The starting design is a helical minibinder of 82 residues, modelled against a DUF7668 domain-containing protein from Micrococcales.

Target sequence: MNVIRPPEGEEEGPIPLAWRPTLTAIVDSLVRRDPVVAQHLQDVERVSDAVRDQCVEALAAYGDIEFVRLPKSSWDSSVCQKWGDYWRCYIDLWTAQEGRSDLVLEVTARVTPNGFRFAVGSAYVP

Starting binder: MSEAERLIEKFEEAIRRKKRRKANYVFLQLFKLYVRERGITDREEIVRLFLEFLDEYWERHPEYRRMSREKFLSDALEMVFQ

Computed backbone of the complex, before any changes:
């Protein structure tokens, strides 16, 4: 079984396959401007209005550029990295006009008894 | 090789290879080490020192001035106080 596991050390690694459906849904929800980000995903912490607004504003401020649903090619460059007892995922966001942008969505992943729980952090240029 | 020497080498390699994300991360590790080696624990002092170090980093590598000062500081404080 070819399972990509979260990195154990400080070096970046690819986003685990098991996390990709949830992370895609989060990005697609932000791109759609859903009033409640990733509503109905049980493994995603509720995203506050402040966090949602920061992310939406970061996408809008990037330029006169349309962000698109997360393509599979994002996984070729998106990474995660261990920060103490959790992981930070840096998801490269994509645009219609330029392809991959300089903007990432940061999402954290934490271990739970039943898997992982995800929390949306922010969108920014790293 | 000391931890400081290893981190400096990683930082220099990231700069040479134009890997901004990695250079930023190693910069945070170097700052954490600096603070720990000197026993600095006061949060306000750590903030002041970090912003001074960040200004110098961006002066030497202005093309790396992409992430906001606020986000960078937030990451630094998290790394130091984990």

The binder lies across the target's strands and neighbouring loops. From helix 2, R20 and R21 reach target P126 and D92, while Y25 and Q29 meet target E10. In a binder loop, R66 and M67 cover the target's C-terminal residues. Helix 4 sets D75, E78 and M79 against target W83, and K71 beside target E106 and Y124.

All structures and binding effects here are computed, not measured. Substitutions are always in the binder, and each mutant is compared with the baseline, the best design up to that point.

Binder R20 hydrogen-bonds to the backbone of target P126, and Y25 rests against target E10, Q81 and W83. What do R20L and Y25M do together?

Result: They are predicted to be very damaging, and the binder finds no reliable placement. Leucine cannot make the side-chain hydrogen bond and methionine lacks a ring, so either loss could matter.

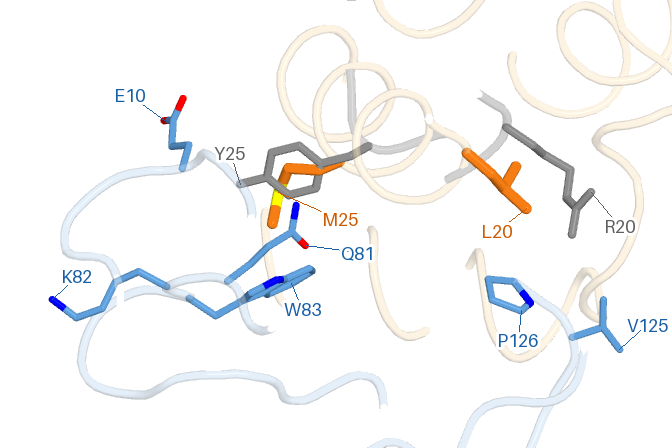
R20L and Y25M near target E10, Q81, W83 and P126, with old side chains gray, new ones orange and target residues blue. Only one of the repeated predictions is pictured each time, with dashes for its possible hydrogen bonds; only those that persist from model to model count as bonds in the text.

Binder Y25 lies against target E10, Q81 and W83, while L28 only grazes W83. How does Y25F with L28Y fare?

Result: The modelled interaction gets stronger, and this mutant becomes the baseline. F25 keeps the same partners and Y28 settles against W83, plausibly giving the tryptophan more aromatic cover. Binder R21 shifts from target D92 and P126 to E12 and Y90, and R20 loses its hydrogen bond.

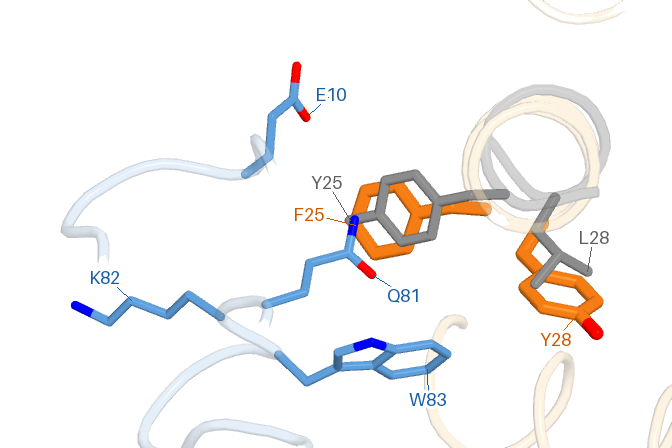
Y25F and L28Y beside target E10, Q81, K82 and W83.

Binder R66 pairs with target D102 and touches V125. Binder K71 pairs with target E106 and lies on Y124, near positive R88. What follows from R66Q and K71R?

Result: The pair is expected to hurt badly, leaving no dependable pose. Glutamine cannot form the salt bridge, and a bulkier arginine may fit poorly beside R88.

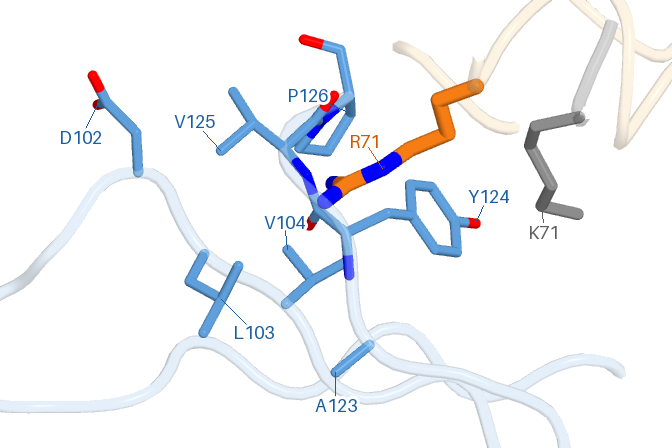
K71R overlaid on the baseline pose, near target V104, Y124 and P126.

Binder R21 pairs with target E12 and leans on Y90, and F25 covers target E10, Q81 and W83. What about R21K with F25V?

Result: This mutant is predicted to diminish binding sharply. K21 still finds partners in target Y90, P126 and D92, but V25 reaches only Q81. Valine is probably too short to span the patch, although the lysine may share the blame.

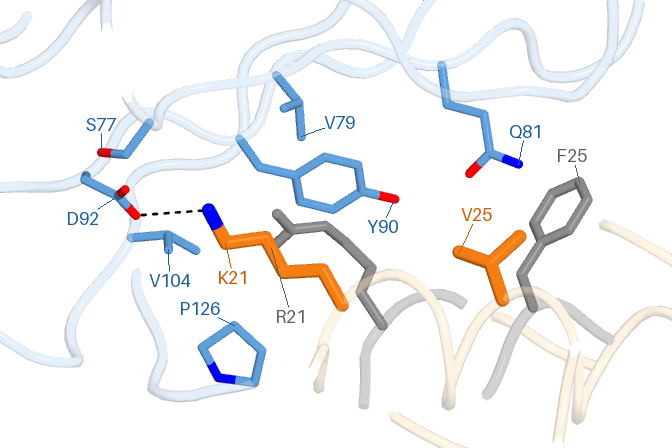
R21K and F25V among target V79, Q81, Y90, D92 and P126.

Binder R21 forms a salt bridge with target E12, while D75 forms one with target R88 and touches W83. How do R21E and D75P perform?

Result: The modelled interaction gets far weaker, and its geometry becomes uncertain. Glutamate puts a negative charge near acidic partners, while proline removes a salt bridge and may distort helix 4.

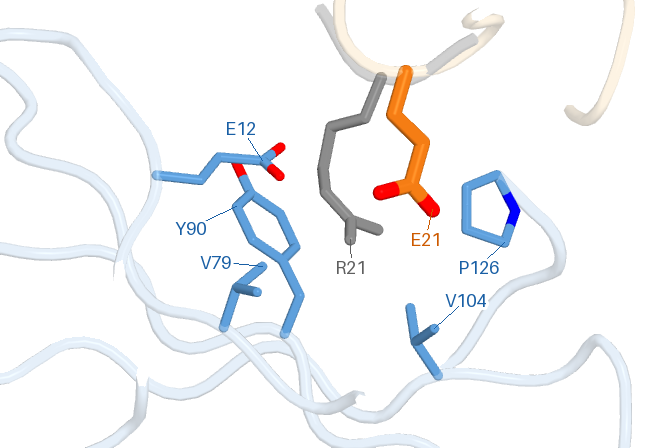
R21E superimposed on the baseline pose, with target E12, V79 and Y90.

Binder F25 contacts target E10, Q81 and W83, and Q82, in a loop, hydrogen-bonds to the W83 backbone. Do F25H and Q82L help or hurt?

Result: They are expected to hurt considerably. H25 keeps all those neighbours, and L82 rests on W83 without the hydrogen bond. That missing bond, or the smaller and more polar ring, may account for the drop.

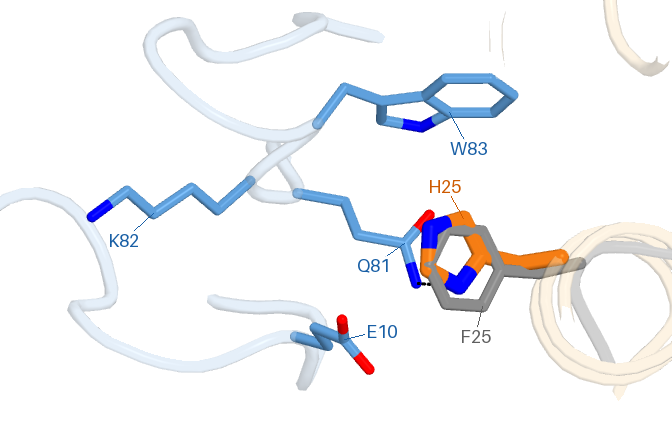
F25H beside target E10, Q81, K82 and W83.

Binder F25 and Q29 both meet target E10, R66 pairs with target D102, and E78 hydrogen-bonds to target Y86. What happens with F25M, Q29R, R66N and E78K?

Result: The combination is predicted to be severely damaging, with no trustworthy docking. It removes a ring and a salt bridge and puts a positive charge near target R88, so no single cause stands out.

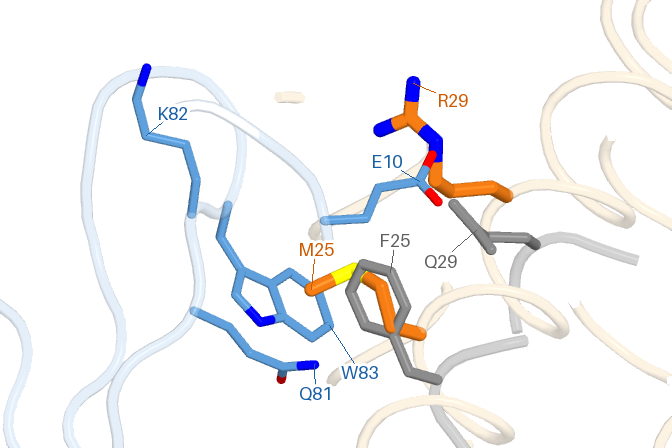
F25M and Q29R near target E10, Q81 and W83.

Binder Y28 lies on target W83, and M67 on target Y124 and P126. What is the effect of Y28M with M67Q?

Result: A large loss of binding is predicted. M28 still touches W83 and binder R20 regains its hydrogen bond, but Q67 keeps only Y124. A polar amide probably suits these rings less well than methionine, and losing the aromatic at 28 may add to the cost.

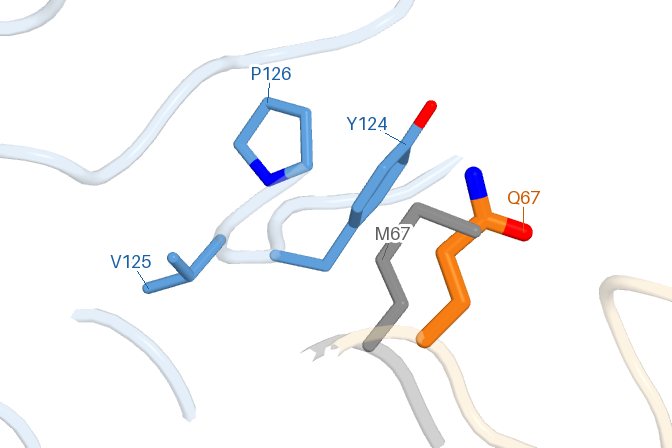
M67Q beside target Y124, V125 and P126.

Binder R20 now just brushes target P126, while E78 touches target W83 and hydrogen-bonds to Y86. How does R20L with E78F compare?

Result: The modelled interaction gets much weaker. L20 has no lasting contact, F78 merely leans on Y86, and binder R66 loses target D102 and V125. A ring at 78 seems a poor replacement for a hydrogen-bond acceptor, though that change is not isolated.

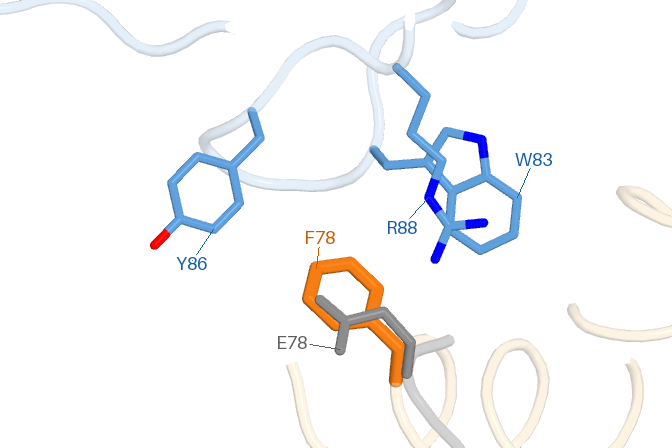
E78F near target W83, Y86 and R88.

Binder K71 pairs with target E106 close to R88, and Q82 bonds to the backbone of target W83. What do K71Q and Q82M bring?

Result: They are expected to hurt greatly, and the binder has no convincing position. Relieving the repulsion from R88 apparently does not make up for losing a salt bridge and a hydrogen bond.

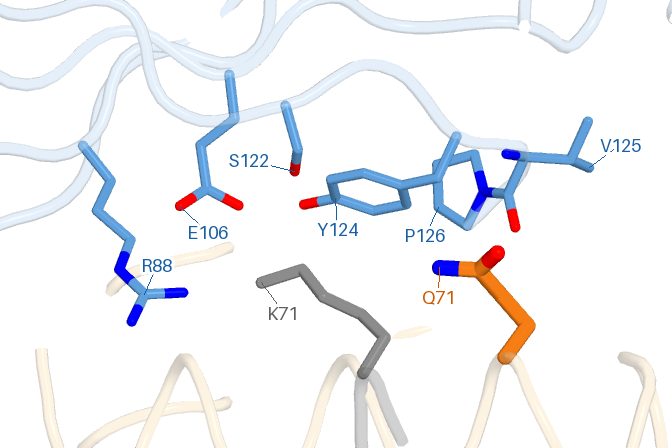
K71Q overlaid on the baseline pose, with target R88, E106 and Y124.

Binder F25 spans target E10, Q81 and W83, and R66 meets target D102 and V125. How do F25R and R66K fare?

Result: Predicted binding is greatly diminished. R25 hydrogen-bonds to target Q81 and the K82 backbone but leaves E10 and W83, while K66 keeps only V125. The new polar bonds seem insufficient to replace the ring and the D102 salt bridge.

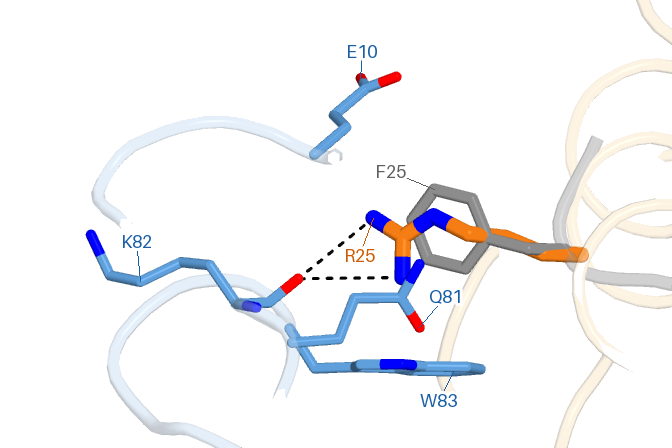
F25R among target E10, Q81, K82 and W83.

Binder K22, in helix 2, pairs with target E11, and E78 contacts target W83 and Y86. What comes of K22T with E78D?

Result: This pair is predicted to diminish binding. T22 only skims target E12 and Q81, and D78 pairs with target R88 but gives up both aromatics. Shorter side chains probably cannot reach the former partners.

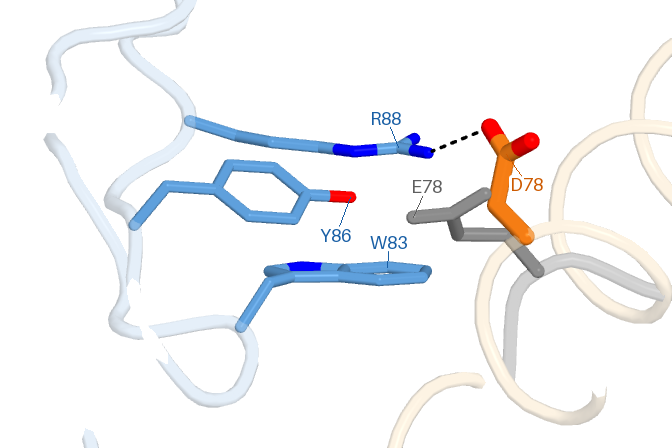
E78D near target W83, Y86 and R88.

Neither binder Y34, in helix 2, nor R60, in helix 3, touches the target consistently. What do Y34E and R60K do?

Result: They are predicted to be advantageous, and both enter the baseline. The new residues also stay clear of the target, so contacts do not explain the gain.

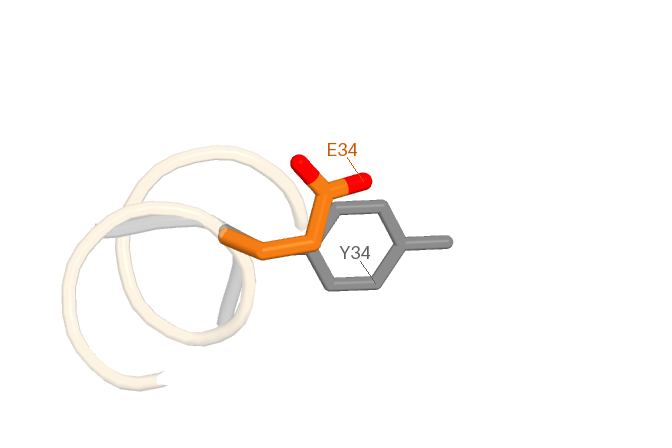
Y34E, with the earlier binder overlaid on the mutant's pose and no target residue near enough to draw.

Binder R66 and M67 hold the target's C-terminal end, E78 meets target W83 and Y86, and R6, in helix 1, has no regular partner. What about R6Q, R66K, M67H and E78L?

Result: The set is expected to hurt a great deal. Q6 stays unengaged, K66 loses target D102 and V125, H67 loses P126, and L78 loses the Y86 hydrogen bond. These losses probably outweigh a new salt bridge from binder K32 to target E10.

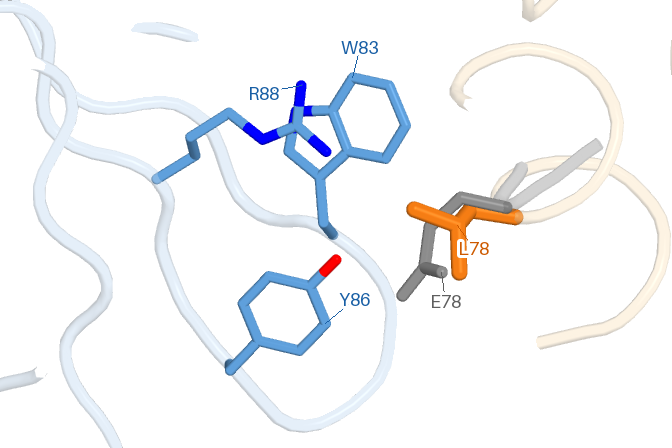
E78L beside target W83, Y86 and R88.

In this baseline, binder K22 and Q29 only graze the target's acidic E10–E12 loop, while I15 and H61 lack steady contacts. How do I15L, K22F, Q29R and H61Y perform?

Result: This mutant is predicted to boost binding and becomes the baseline. F22 lies along target E10, E11 and E12, R29 forms a salt bridge with E10, and binder E78 gains one with target R88. L15 and Y61 remain off the interface. Better coverage of the acidic loop is a likely reason, though no substitution is tested alone.

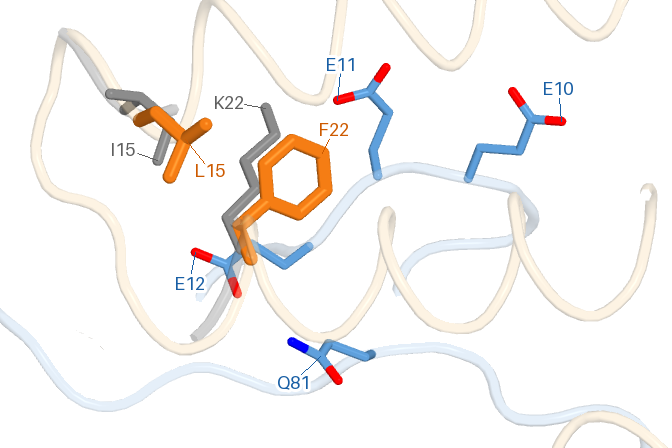
K22F and I15L, with target E10, E11, E12 and Q81.

Binder R20 bonds to the backbone of target P126. Binder R21 now pairs with target D92, hydrogen-bonds to S77 and Q81, and touches V79, Y90 and P126. What follows from R20Y and R21L?

Result: The modelled interaction gets far weaker, with no well-defined arrangement. Leucine can supply neither the charge nor the side-chain hydrogen bonds of R21, and tyrosine may fit poorly at 20.

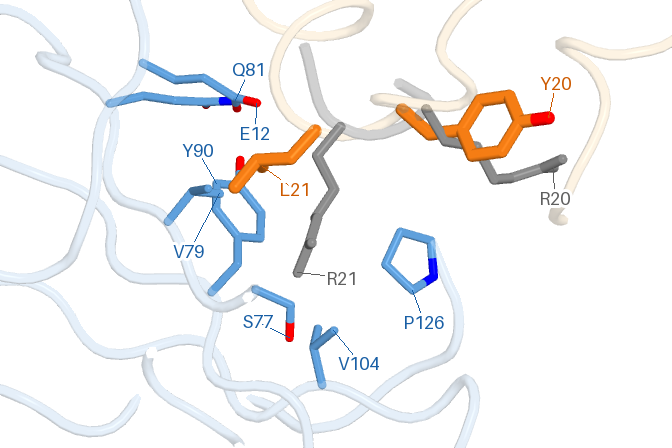
R20Y and R21L superimposed on the baseline pose, near target S77, V79, Y90 and P126.

Binder R20 bonds to target P126, and F22 covers target E10, E11 and E12. What is the effect of R20M with F22K?

Result: They are predicted to be highly damaging, and the placement becomes unreliable. Earlier baselines dock with lysine at 22, which casts suspicion on R20M, although their other residues differ too.

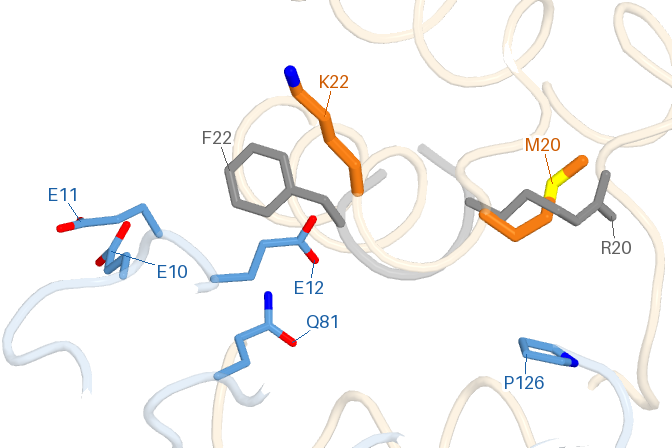
R20M and F22K near target E10, E11, E12 and P126.

Binder F25 contacts target E10, Q81, K82 and W83, while D42 sits in a loop without a stable target contact. Do F25Y and D42S help or hurt?

Result: They are expected to hurt substantially. Y25 loses target K82, binder Q82 loses a hydrogen bond to target G84, and S42 stays out of contact. The added hydroxyl may sit awkwardly here, but an indirect effect of D42S cannot be excluded.

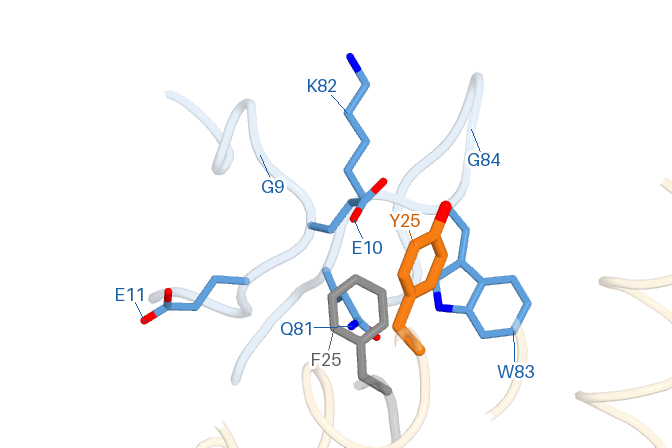
F25Y among target E10, Q81, K82, W83 and G84.

Binder F22, F25 and R29 converge on target E10, and E78 engages target W83, Y86 and R88. How do F22W, F25L, R29K and E78L fare?

Result: Modelled binding gets much weaker. K29 preserves the salt bridge, but W22 touches only target E11, L25 loses K82 and W83, and L78 scarcely reaches its neighbours. Binder Q82 also lets go of target W83 and G84, suggesting that the whole grip around the tryptophan loosens.

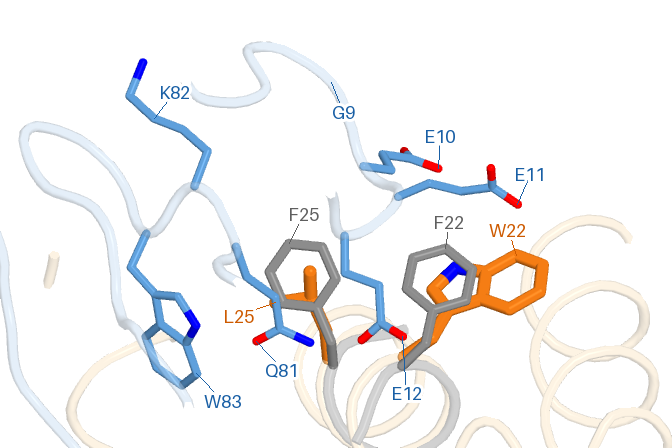
F22W and F25L near target E10, E11, Q81 and W83.

The best design overall carries I15L, K22F, Y25F, L28Y, Q29R, Y34E, R60K and H61Y. It is predicted to bind far better than the start, with a confidently modelled interface.

Final binder: MSEAERLIEKFEEALRRKKRRFANFVFYRLFKLEVRERGITDREEIVRLFLEFLDEYWEKYPEYRRMSREKFLSDALEMVFQ

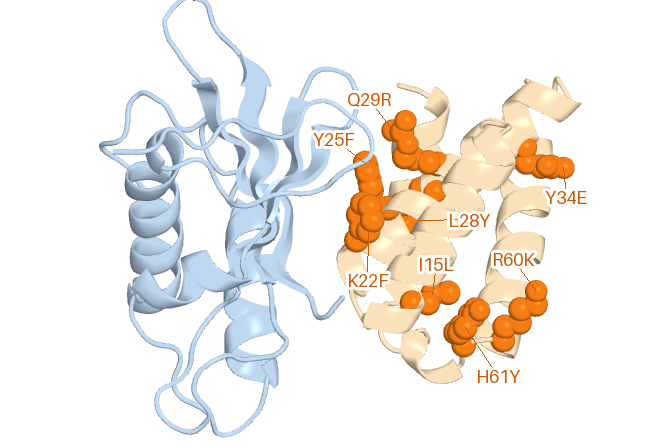
The final complex, with the target pale blue, the binder pale orange and side chains that differ from the start as orange spheres.

The predictions favor a binder that surrounds target W83, using phenylalanine at 25 and tyrosine at 28, supported by D75, E78, M79 and the hydrogen-bonding Q82. For the target's acidic E10–E12 loop, they favor phenylalanine at 22 and arginine at 29, with binder R6 and K10 adding salt bridges.

At the target's C-terminal end and nearby strands, they favor arginines at 20, 21 and 66 to reach the P126 backbone, D92 and D102. Methionine at 67 suits target Y124 and P126, and lysine at 71 pairs with target E106. Position 78 appears to need glutamate, which is long enough to reach both target Y86 and R88.

Changes to avoid include replacing F25, removing the charges at 20, 21, 66 or 71, making 67 polar, putting proline in helix 4, and making 78 shorter, hydrophobic or positive. Even lysine for arginine at 21 or 66 appears only in mutants predicted to bind more weakly. Because every mutant combines substitutions, each of these preferences remains an inference.